The binder covers a surface of helix, strand and loop on a PemK-like protein from Cyanobacteriota, where hydrophobic side chains lie alongside arginines. All structures and outcomes here are computed, and none has been confirmed by experiment.

Target sequence: MNIRRGEVIRINLNPTSGREQSGDARPCLVLSHGKFNADRKGIVVVSPITSTIKPGIKTMIPIPDGFAVRGSVIAEQVRTVDLNTRWWKTTGEVLPFEFVNRVVATLSVIIG

Starting minibinder, 82 residues: SEADRRAYAEAIMDVNIARILLHGLFREGGGGPENKARLRREAREAVREIRAQIAALEDPDLRRRAERALERAMRRVERMLS

The two are predicted to dock like this:
Amino acid sequence: MNIRRGEVIRINLNPTSGREQSGDARPCLVLSHGKFNADRKGIVVVSPITSTIKPGIKTMIPIPDGFAVRGSVIAEQVRTVDLNTRWWKTTGEVLPFEFVNRVVATLSVIIG
Amino acid sequence: SEADRRAYAEAIMDVNIARILLHGLFREGGGGPENKARLRREAREAVREIRAQIAALEDPDLRRRAERALERAMRRVERMLS
């Protein structure tokens, strides 16, 4: 499984099986390194992306201009996801290293 | 080199991701002895993996910086698990 850190993937985070899987999928930013993802057989660490920008929410980090994906990464909703048990599809877009580093740095501060 | 600096930054992100993962598992499973034992095992595995990344860095200054970052992260994990 060749999912890279910084890749934007769509994941159905809904626990319901048998549903139309793409209809509930959300864009998520992959934070875990490609080797981690492969070594753990498709288990990834991600934060979801929302199209909503809420000023004053410091853990919602706006995605820079120049990408098809738009909105903010909800850093505090970071989670571990087993992609073998969910519908998912890459968007093919990889966000810049500096942006991903900023998301991870924000998370490290939140956890303290 | 630029490759070495990039590998250093990747190691630092993996240090942070490991701590974030362990905090998340602690919040989900709580402070009971079984979950703490699981978290200590996961922490040892993460440290082993990250140390291999650090050892591959060619610049000794970057290796030292990455080792310090790992030590700080694990002290925070140990405090959580105490």
């Amino acid at each position: 499984m060749n999912i890279r850190r910084g890749e934007v993937i769509r994941i159905n985070l809904n626990p319901t099986s048998g549903r139309e899987q793409s209809g509930d999928a959300r864009p998520c930013l992959v934070l875990s390194h490609g080797k981690f993802n492969a070594d753990r057989k498709g288990i990834v660490v991600v934060s979801p992306i929302t199209s909503t920008i809420k000023p004053g929410i410091k853990t919602m980090i706006p995605i820079p201009d120049g990408f098809a994906v738009r909105g903010s990464v909800i850093a505090e909703q970071v989670r571990t996801v087993d992609l073998n048990t969910r519908w998912w599809k890459t968007t093919g877009e990889v966000l810049p290293f500096e942006f991903v580093n900023r998301v991870v740095a924000t998370l490290s501060v939140i956890i303290g | 080199s630029e490759a070495d600096r990039r590998a250093y930054a990747e190691a630092i992100m993996d240090v942070n991701i490991a701590r974030i993962l362990l905090h998340g598992l602690f919040r989900e499973g709580g402070g009971g002895p079984e979950n703490k034992a699981r978290l200590r095992r996961e922490a040892r595995e993460a440290v082993r993996e990250i140390r291999a990344q650090i050892a591959a860095l060619e610049d000794p200054d970057l290796r030292r910086r990455a080792e310090r970052a790992l030590e700080r992260a694990m002290r925070r994990v140990e405090r959580m698990l105490s």

The binder's first helix makes most of the contacts. Its Met13 lies among target Arg5, Phe97, Val100, Asn101 and Val104, while its Glu10 and Asp14 form salt bridges with target Arg5. Every substitution is in the binder, and each variant is compared with its parent, the best design so far.

After p.Arg6Tyr, p.Glu49Asp and p.Arg76Leu, does the binder bind more or less avidly? Less avidly, by prediction. On helix 2, the shorter Asp49 trades a salt bridge with target Arg40 for one with target Lys35 and nears target Asp39, which may repel it. On helix 3, Leu76 only grazes target Gly112, where arginine rests in the parent. Position 6 keeps its contact with target Phe97.

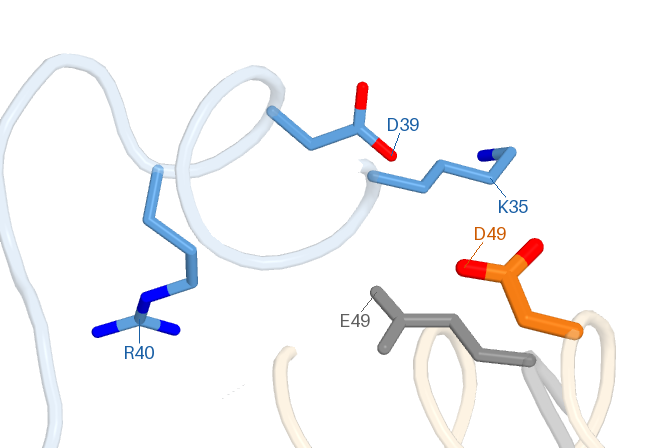
The p.Glu49Asp substitution, old side chain gray and new orange, with target Lys35, Asp39 and Arg40 in blue. The close-ups each come from a single predicted structure, whose polar contacts are dashed; the text counts only contacts that most of the models share.

Is p.Met13Phe with p.Asp14Glu deleterious to binding? Yes, severely so in the prediction, which finds no reliable placement for the binder. A rigid ring may fit poorly where methionine flexes, or the longer acid may misalign with target Arg5.

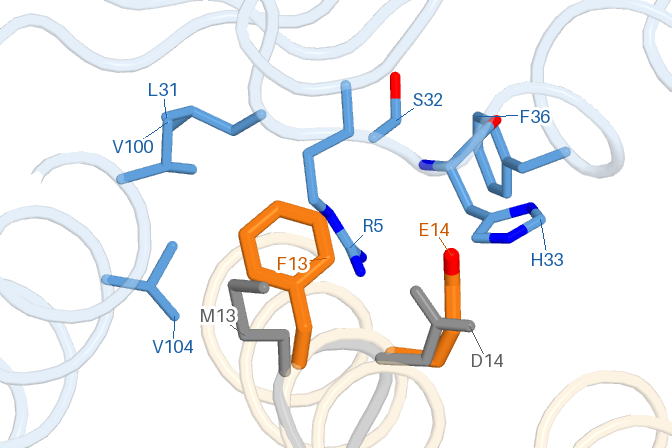
Substitutions p.Met13Phe and p.Asp14Glu, overlaid on the parent's pose near target Arg5, His33 and Val104.

Are p.Asp14Leu, p.Glu49Asp and p.Arg79Lys bad news for binding? Yes, predicted binding suffers greatly, and the complex becomes uncertain. Leucine cannot keep Asp14's salt bridge to target Arg5, and shortening Glu49 may break its bridge to target Arg40. Binder Arg79 has no stable contact to lose.

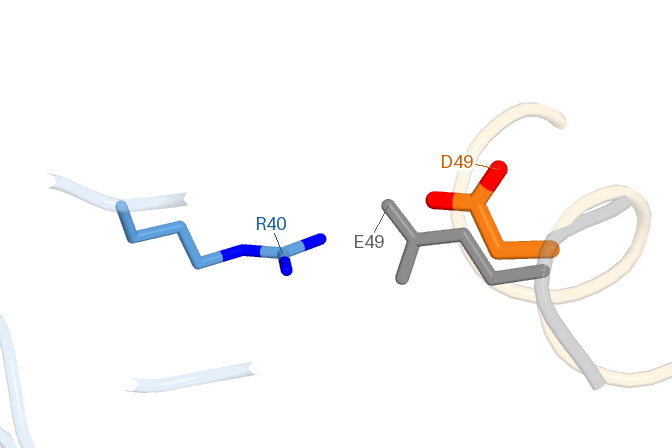
The p.Glu49Asp substitution, overlaid on the parent's pose beside target Arg40.

Does the variant with p.His23Tyr and p.Glu28Gln bind more tightly or more loosely? More tightly, as modelled, and it becomes the parent. Unlike histidine, Tyr23 settles against target Ile111, while position 28 stays unengaged. Binder Arg19 gains hydrogen bonds to target Ser108 and the target Gly112 backbone, and Ile20 reaches that serine, although Ile17 leaves target Val45. The larger ring plausibly helps by covering hydrophobic surface, but neither substitution is tested alone.

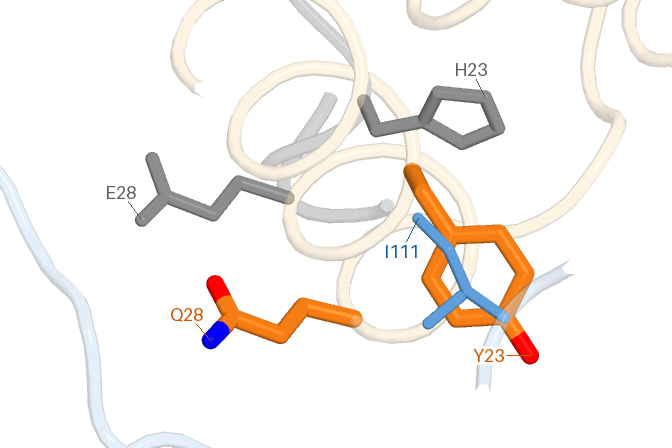
Substitutions p.His23Tyr and p.Glu28Gln, with target Ile111.

How does the variant with p.Glu45Gln and p.Arg76Asn fare? It is predicted to fare worse. In this parent, Arg76 hydrogen-bonds to the backbone of target Gly112, which asparagine seems too short to reach. Gln45 merely brushes target Arg40. Binder Asn16 gains a hydrogen bond to target Ser108, but Leu21 loses touch with target Thr80.

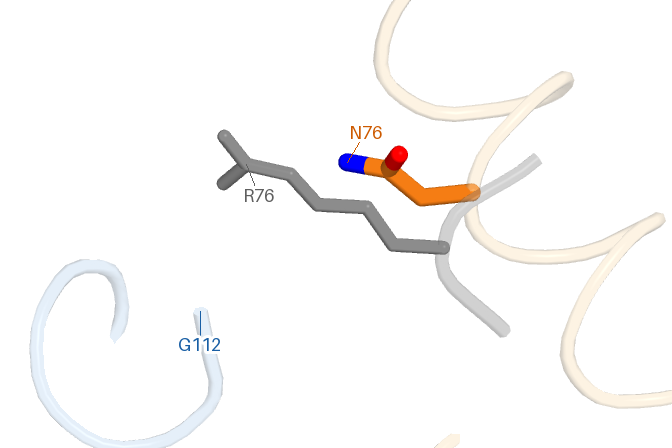
The p.Arg76Asn substitution, with target Gly112.

Would p.Ala9Glu and p.Asp14Leu hurt how the binder sticks? Yes, they are predicted to hurt badly, leaving no dependable pose. A charge replaces the methyl group resting on target Phe97, and the acid at 14 is no longer there to pair with target Arg5. Either could be responsible.

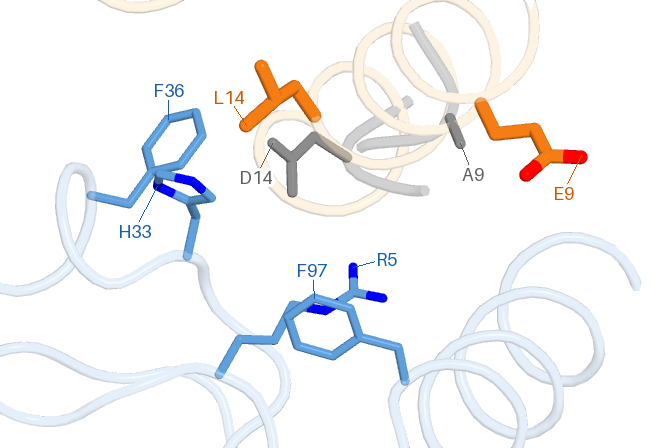
Substitutions p.Asp14Leu and p.Ala9Glu, with target Arg5, His33, Phe36 and Phe97.

After p.Met13Asn and p.Arg76Tyr, is binding more or less avid? Far less avid, according to the model, which cannot place the binder with confidence. Small, polar asparagine probably fills methionine's largely hydrophobic site poorly, and tyrosine may not reproduce Arg76's hydrogen bond to target Gly112.

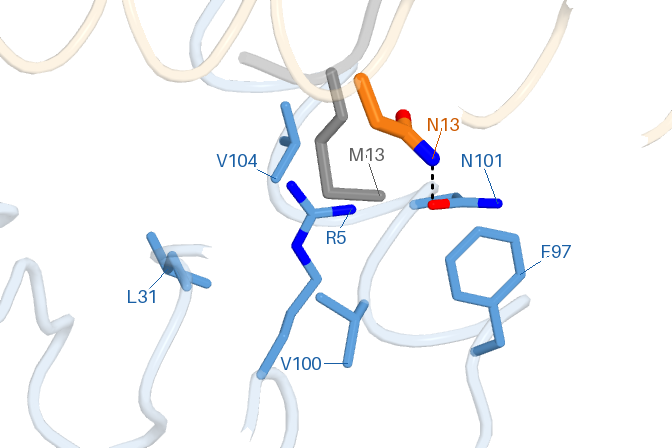
The p.Met13Asn substitution, with target Arg5, Phe97, Val100 and Val104.

Are p.Met13Tyr, p.Ala18Arg and p.Ile20Val deleterious? No, the set is computed to be advantageous and is carried forward. Tyr13 still lies against target Arg5, Phe97 and Val104, adds target His33, and hydrogen-bonds to the backbone of target Leu31 and His33. A ring tipped with a hydroxyl seems to suit this partly polar site. Arg18 makes no lasting contact, and Val20 keeps only target Leu107 of isoleucine's partners. The gain comes despite the loss of Asp14's salt bridge and Arg19's bond to target Ser108.

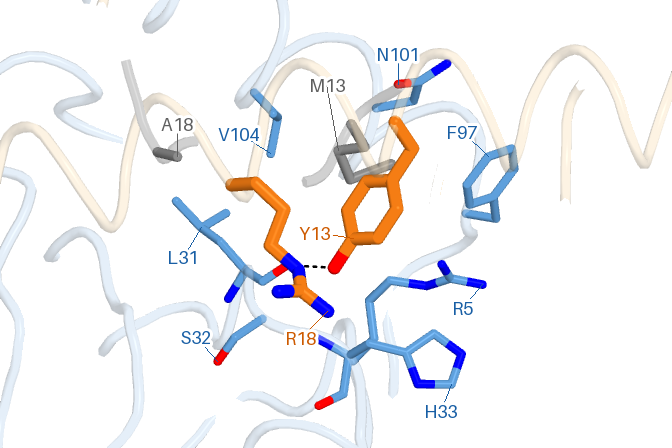
Substitutions p.Met13Tyr and p.Ala18Arg, with target Leu31, His33, Phe97 and Val104.

Are p.Gly24Val and p.Glu42Arg bad news? No, good news: predicted binding rises, and this variant becomes the parent. Gly24 only skims target Thr80, whereas valine nestles against target Val78 and Arg79. Binder Val20 now meets target Val78, Arg27 hydrogen-bonds to that residue's backbone, and Gln28 bonds to target Thr80. These gains presumably outweigh the change at 42, where a salt bridge to target Arg40 gives way to adjacent positive charges.

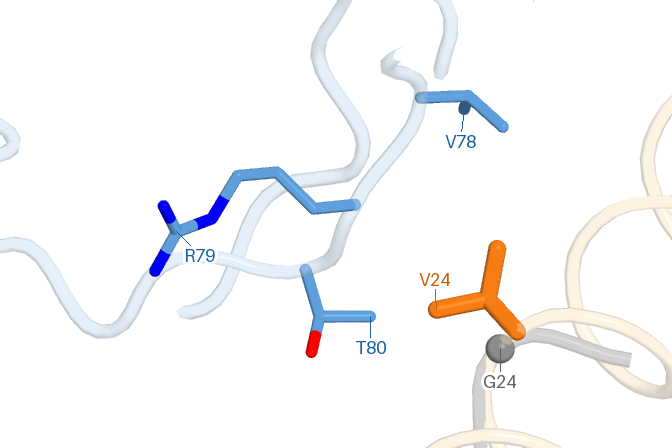
The p.Gly24Val substitution, with target Val78, Arg79 and Thr80.

Does the variant with p.Glu10Lys and p.Tyr13Phe bind more tightly or more loosely? Far more loosely, by prediction, with no trustworthy pose. Lysine puts a positive charge where glutamate pairs with target Arg5, and phenylalanine lacks the hydroxyl for bonding to the target backbone. Both are plausible causes.

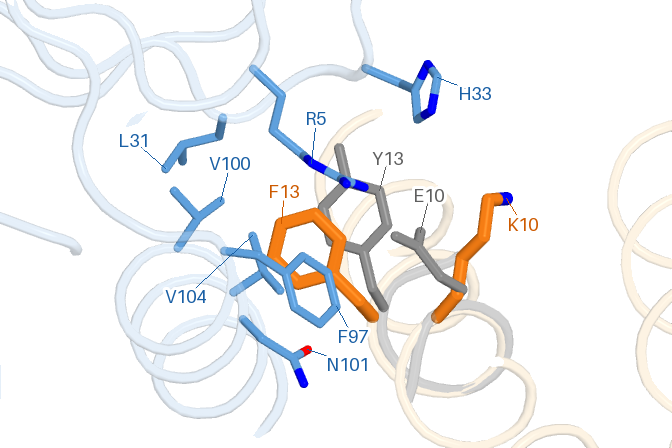
Substitutions p.Tyr13Phe and p.Glu10Lys, overlaid on the parent's pose near target Arg5, Leu31, His33 and Phe97.

How does the variant with p.Glu10Asp, p.Arg27Val and p.Gln28Met fare? Much worse, as computed. Asp10 keeps the salt bridge to target Arg5 but no longer leans on target Phe97. Val27 and Met28 forfeit the hydrogen bonds to target Val78 and Thr80, so the helix probably loses grip at both ends.

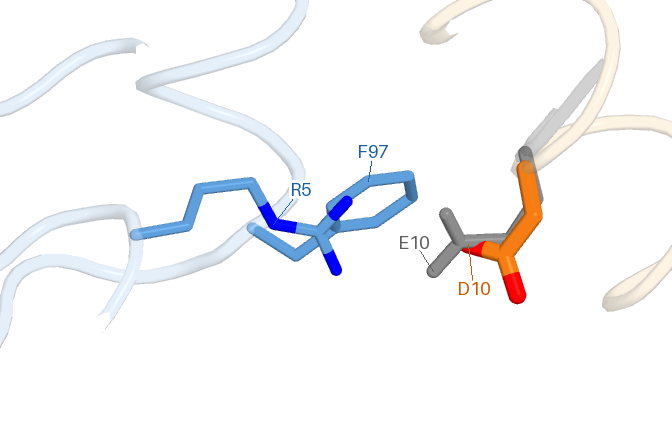
The p.Glu10Asp substitution, with target Arg5 and Phe97.

Would p.Val20Trp, p.Leu21Val and p.Arg42Ser hurt? Yes, a large loss is predicted, with no convincing bound arrangement. Tryptophan may be too bulky for valine's place against target Val78 and Leu107, and shortening Leu21 may cost its contact with target Phe36. Removing the positive charge near target Arg40 does not rescue the variant.

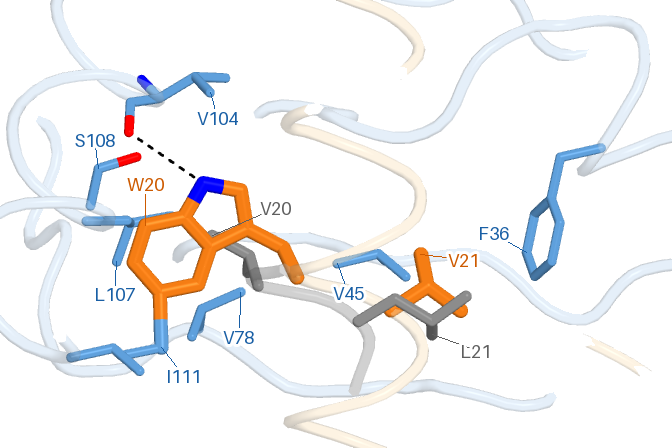
Substitutions p.Val20Trp and p.Leu21Val, with target Phe36, Val78 and Leu107.

After p.Tyr13Phe and p.Asn16Ile, does the binder hold on more or less avidly? Far less avidly, the model suggests, and its position is unresolved. In the parent, Asn16 touches target Val104 and hydrogen-bonds to target Ser108. Both substitutions remove hydrogen-bonding groups, for which hydrophobic bulk is apparently no replacement.

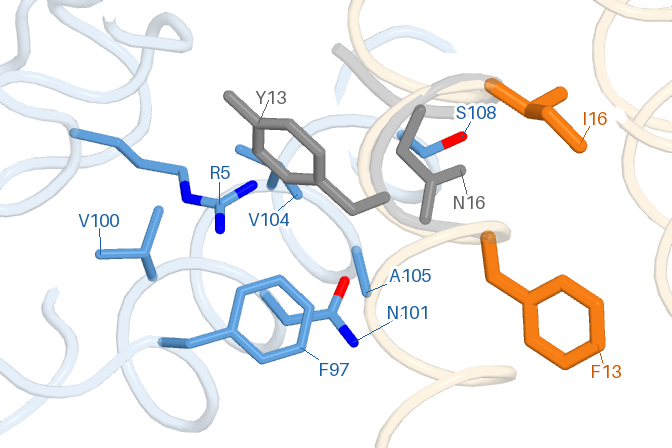
Substitutions p.Tyr13Phe and p.Asn16Ile, overlaid on the parent's pose near target Phe97, Val104 and Ser108.

Is p.Glu10Ser with p.Val20Ile deleterious? Yes, strongly so by prediction. Ile20 adds contact with target Val104, but short, neutral Ser10 holds neither target Arg5 nor Phe97. Binder Arg6 and Ala9 also leave that ring, suggesting that Glu10 helps secure this end of the helix.

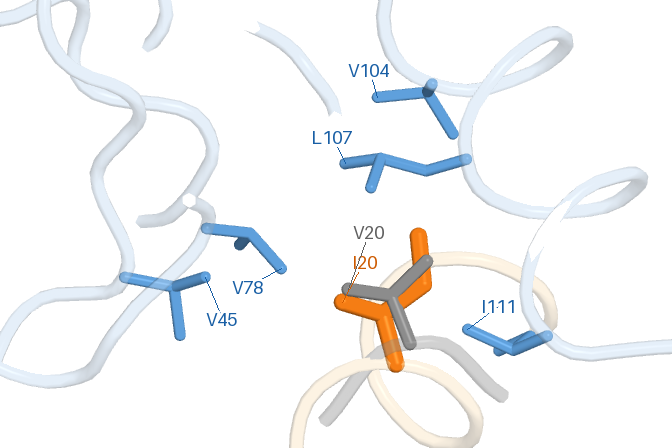
The p.Val20Ile substitution, with target Val78, Val104 and Leu107.

Are p.Arg6Gln, p.Glu10Asp and p.Ile17Leu bad news? Yes, modelled binding suffers. Gln6 removes a like charge near target Arg5 but scarcely reaches target Phe97, and Asp10 only brushes those two residues, without a salt bridge. Leu17 keeps target Leu31 and Ser32 but loses target Val104, perhaps because it branches differently.

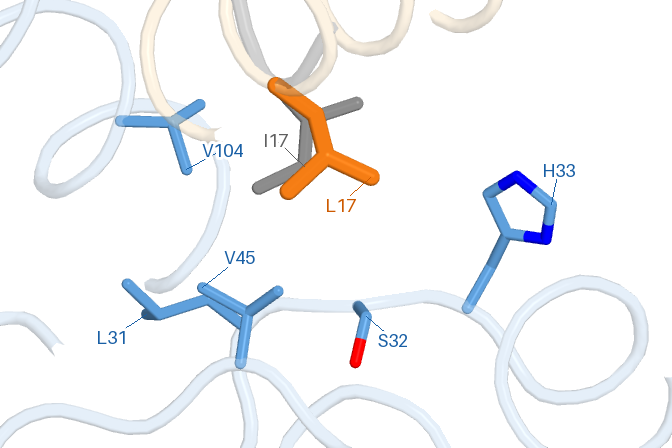
The p.Ile17Leu substitution, with target Leu31, Ser32 and Val104.

Does the variant with p.Ala9Arg, p.Tyr13Phe and p.Tyr23His bind more tightly or more loosely? It is expected to bind far more loosely. Phe13 takes up the contacts of the original methionine, without tyrosine's backbone hydrogen bonds. Binder positions 6 and 9 lose target Phe97, and Asn16 loses target Val104. His23 still touches target Ile111, so the other two substitutions seem likelier causes.

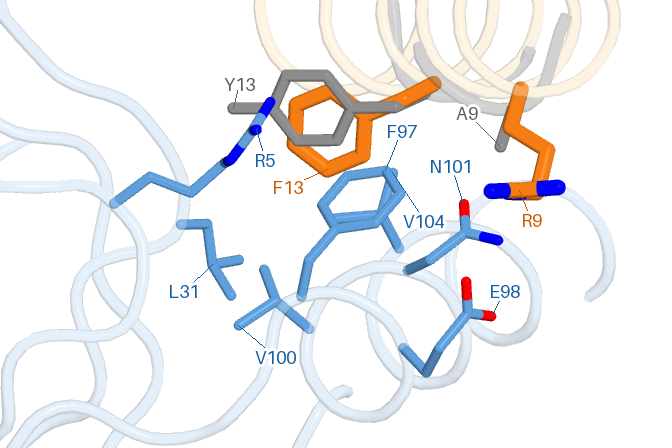
Substitutions p.Tyr13Phe and p.Ala9Arg, with target Arg5, Leu31, Phe97 and Val104.

The best design carries p.Met13Tyr, p.Ala18Arg, p.Ile20Val, p.His23Tyr, p.Gly24Val, p.Glu28Gln and p.Glu42Arg. It is predicted to bind far better than the start, with a confidently modelled interface.

Final sequence: SEADRRAYAEAIYDVNIRRVLLYVLFRQGGGGPENKARLRRRAREAVREIRAQIAALEDPDLRRRAERALERAMRRVERMLS

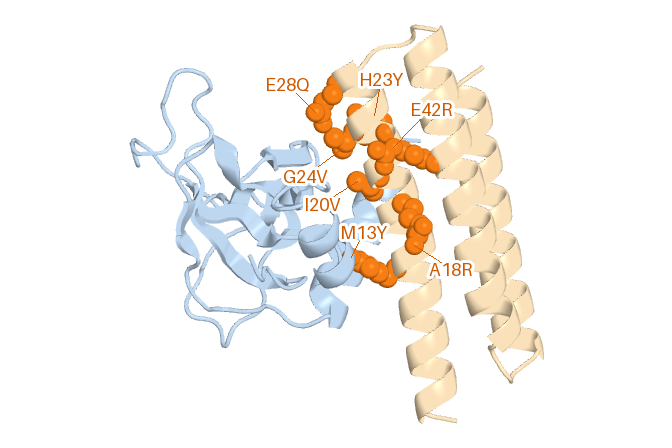
The final complex, target pale blue and binder pale orange, with side chains that differ from the start as orange spheres.

The predictions favor a binder whose first helix combines close hydrophobic fit with well-placed polar groups, though no substitution is tested alone. At one end, they favor small Ala9 against target Phe97 and Glu10, an acid long enough to engage both that ring and target Arg5. Tyr13 supplies a ring and hydrogen bonds to the target backbone. In the middle, they favor polar Asn16 and Arg19 toward target Ser108, aliphatic Ile17, Val20 and Leu21, and aromatic Tyr23 on target Ile111. Farther along, compact Val24 and hydrogen-bonding Arg27 and Gln28 hold target Val78 through Thr80.

The predictions disfavor variants that shorten or reverse the acid at 10, place phenylalanine or asparagine at 13, charge position 9, crowd position 20 with tryptophan, or make 16, 27 and 28 nonpolar. Replacing Asp14 or Arg76 also accompanies a predicted loss each time, whereas Arg18 and Arg42 show no favorable target contact and may simply be passengers.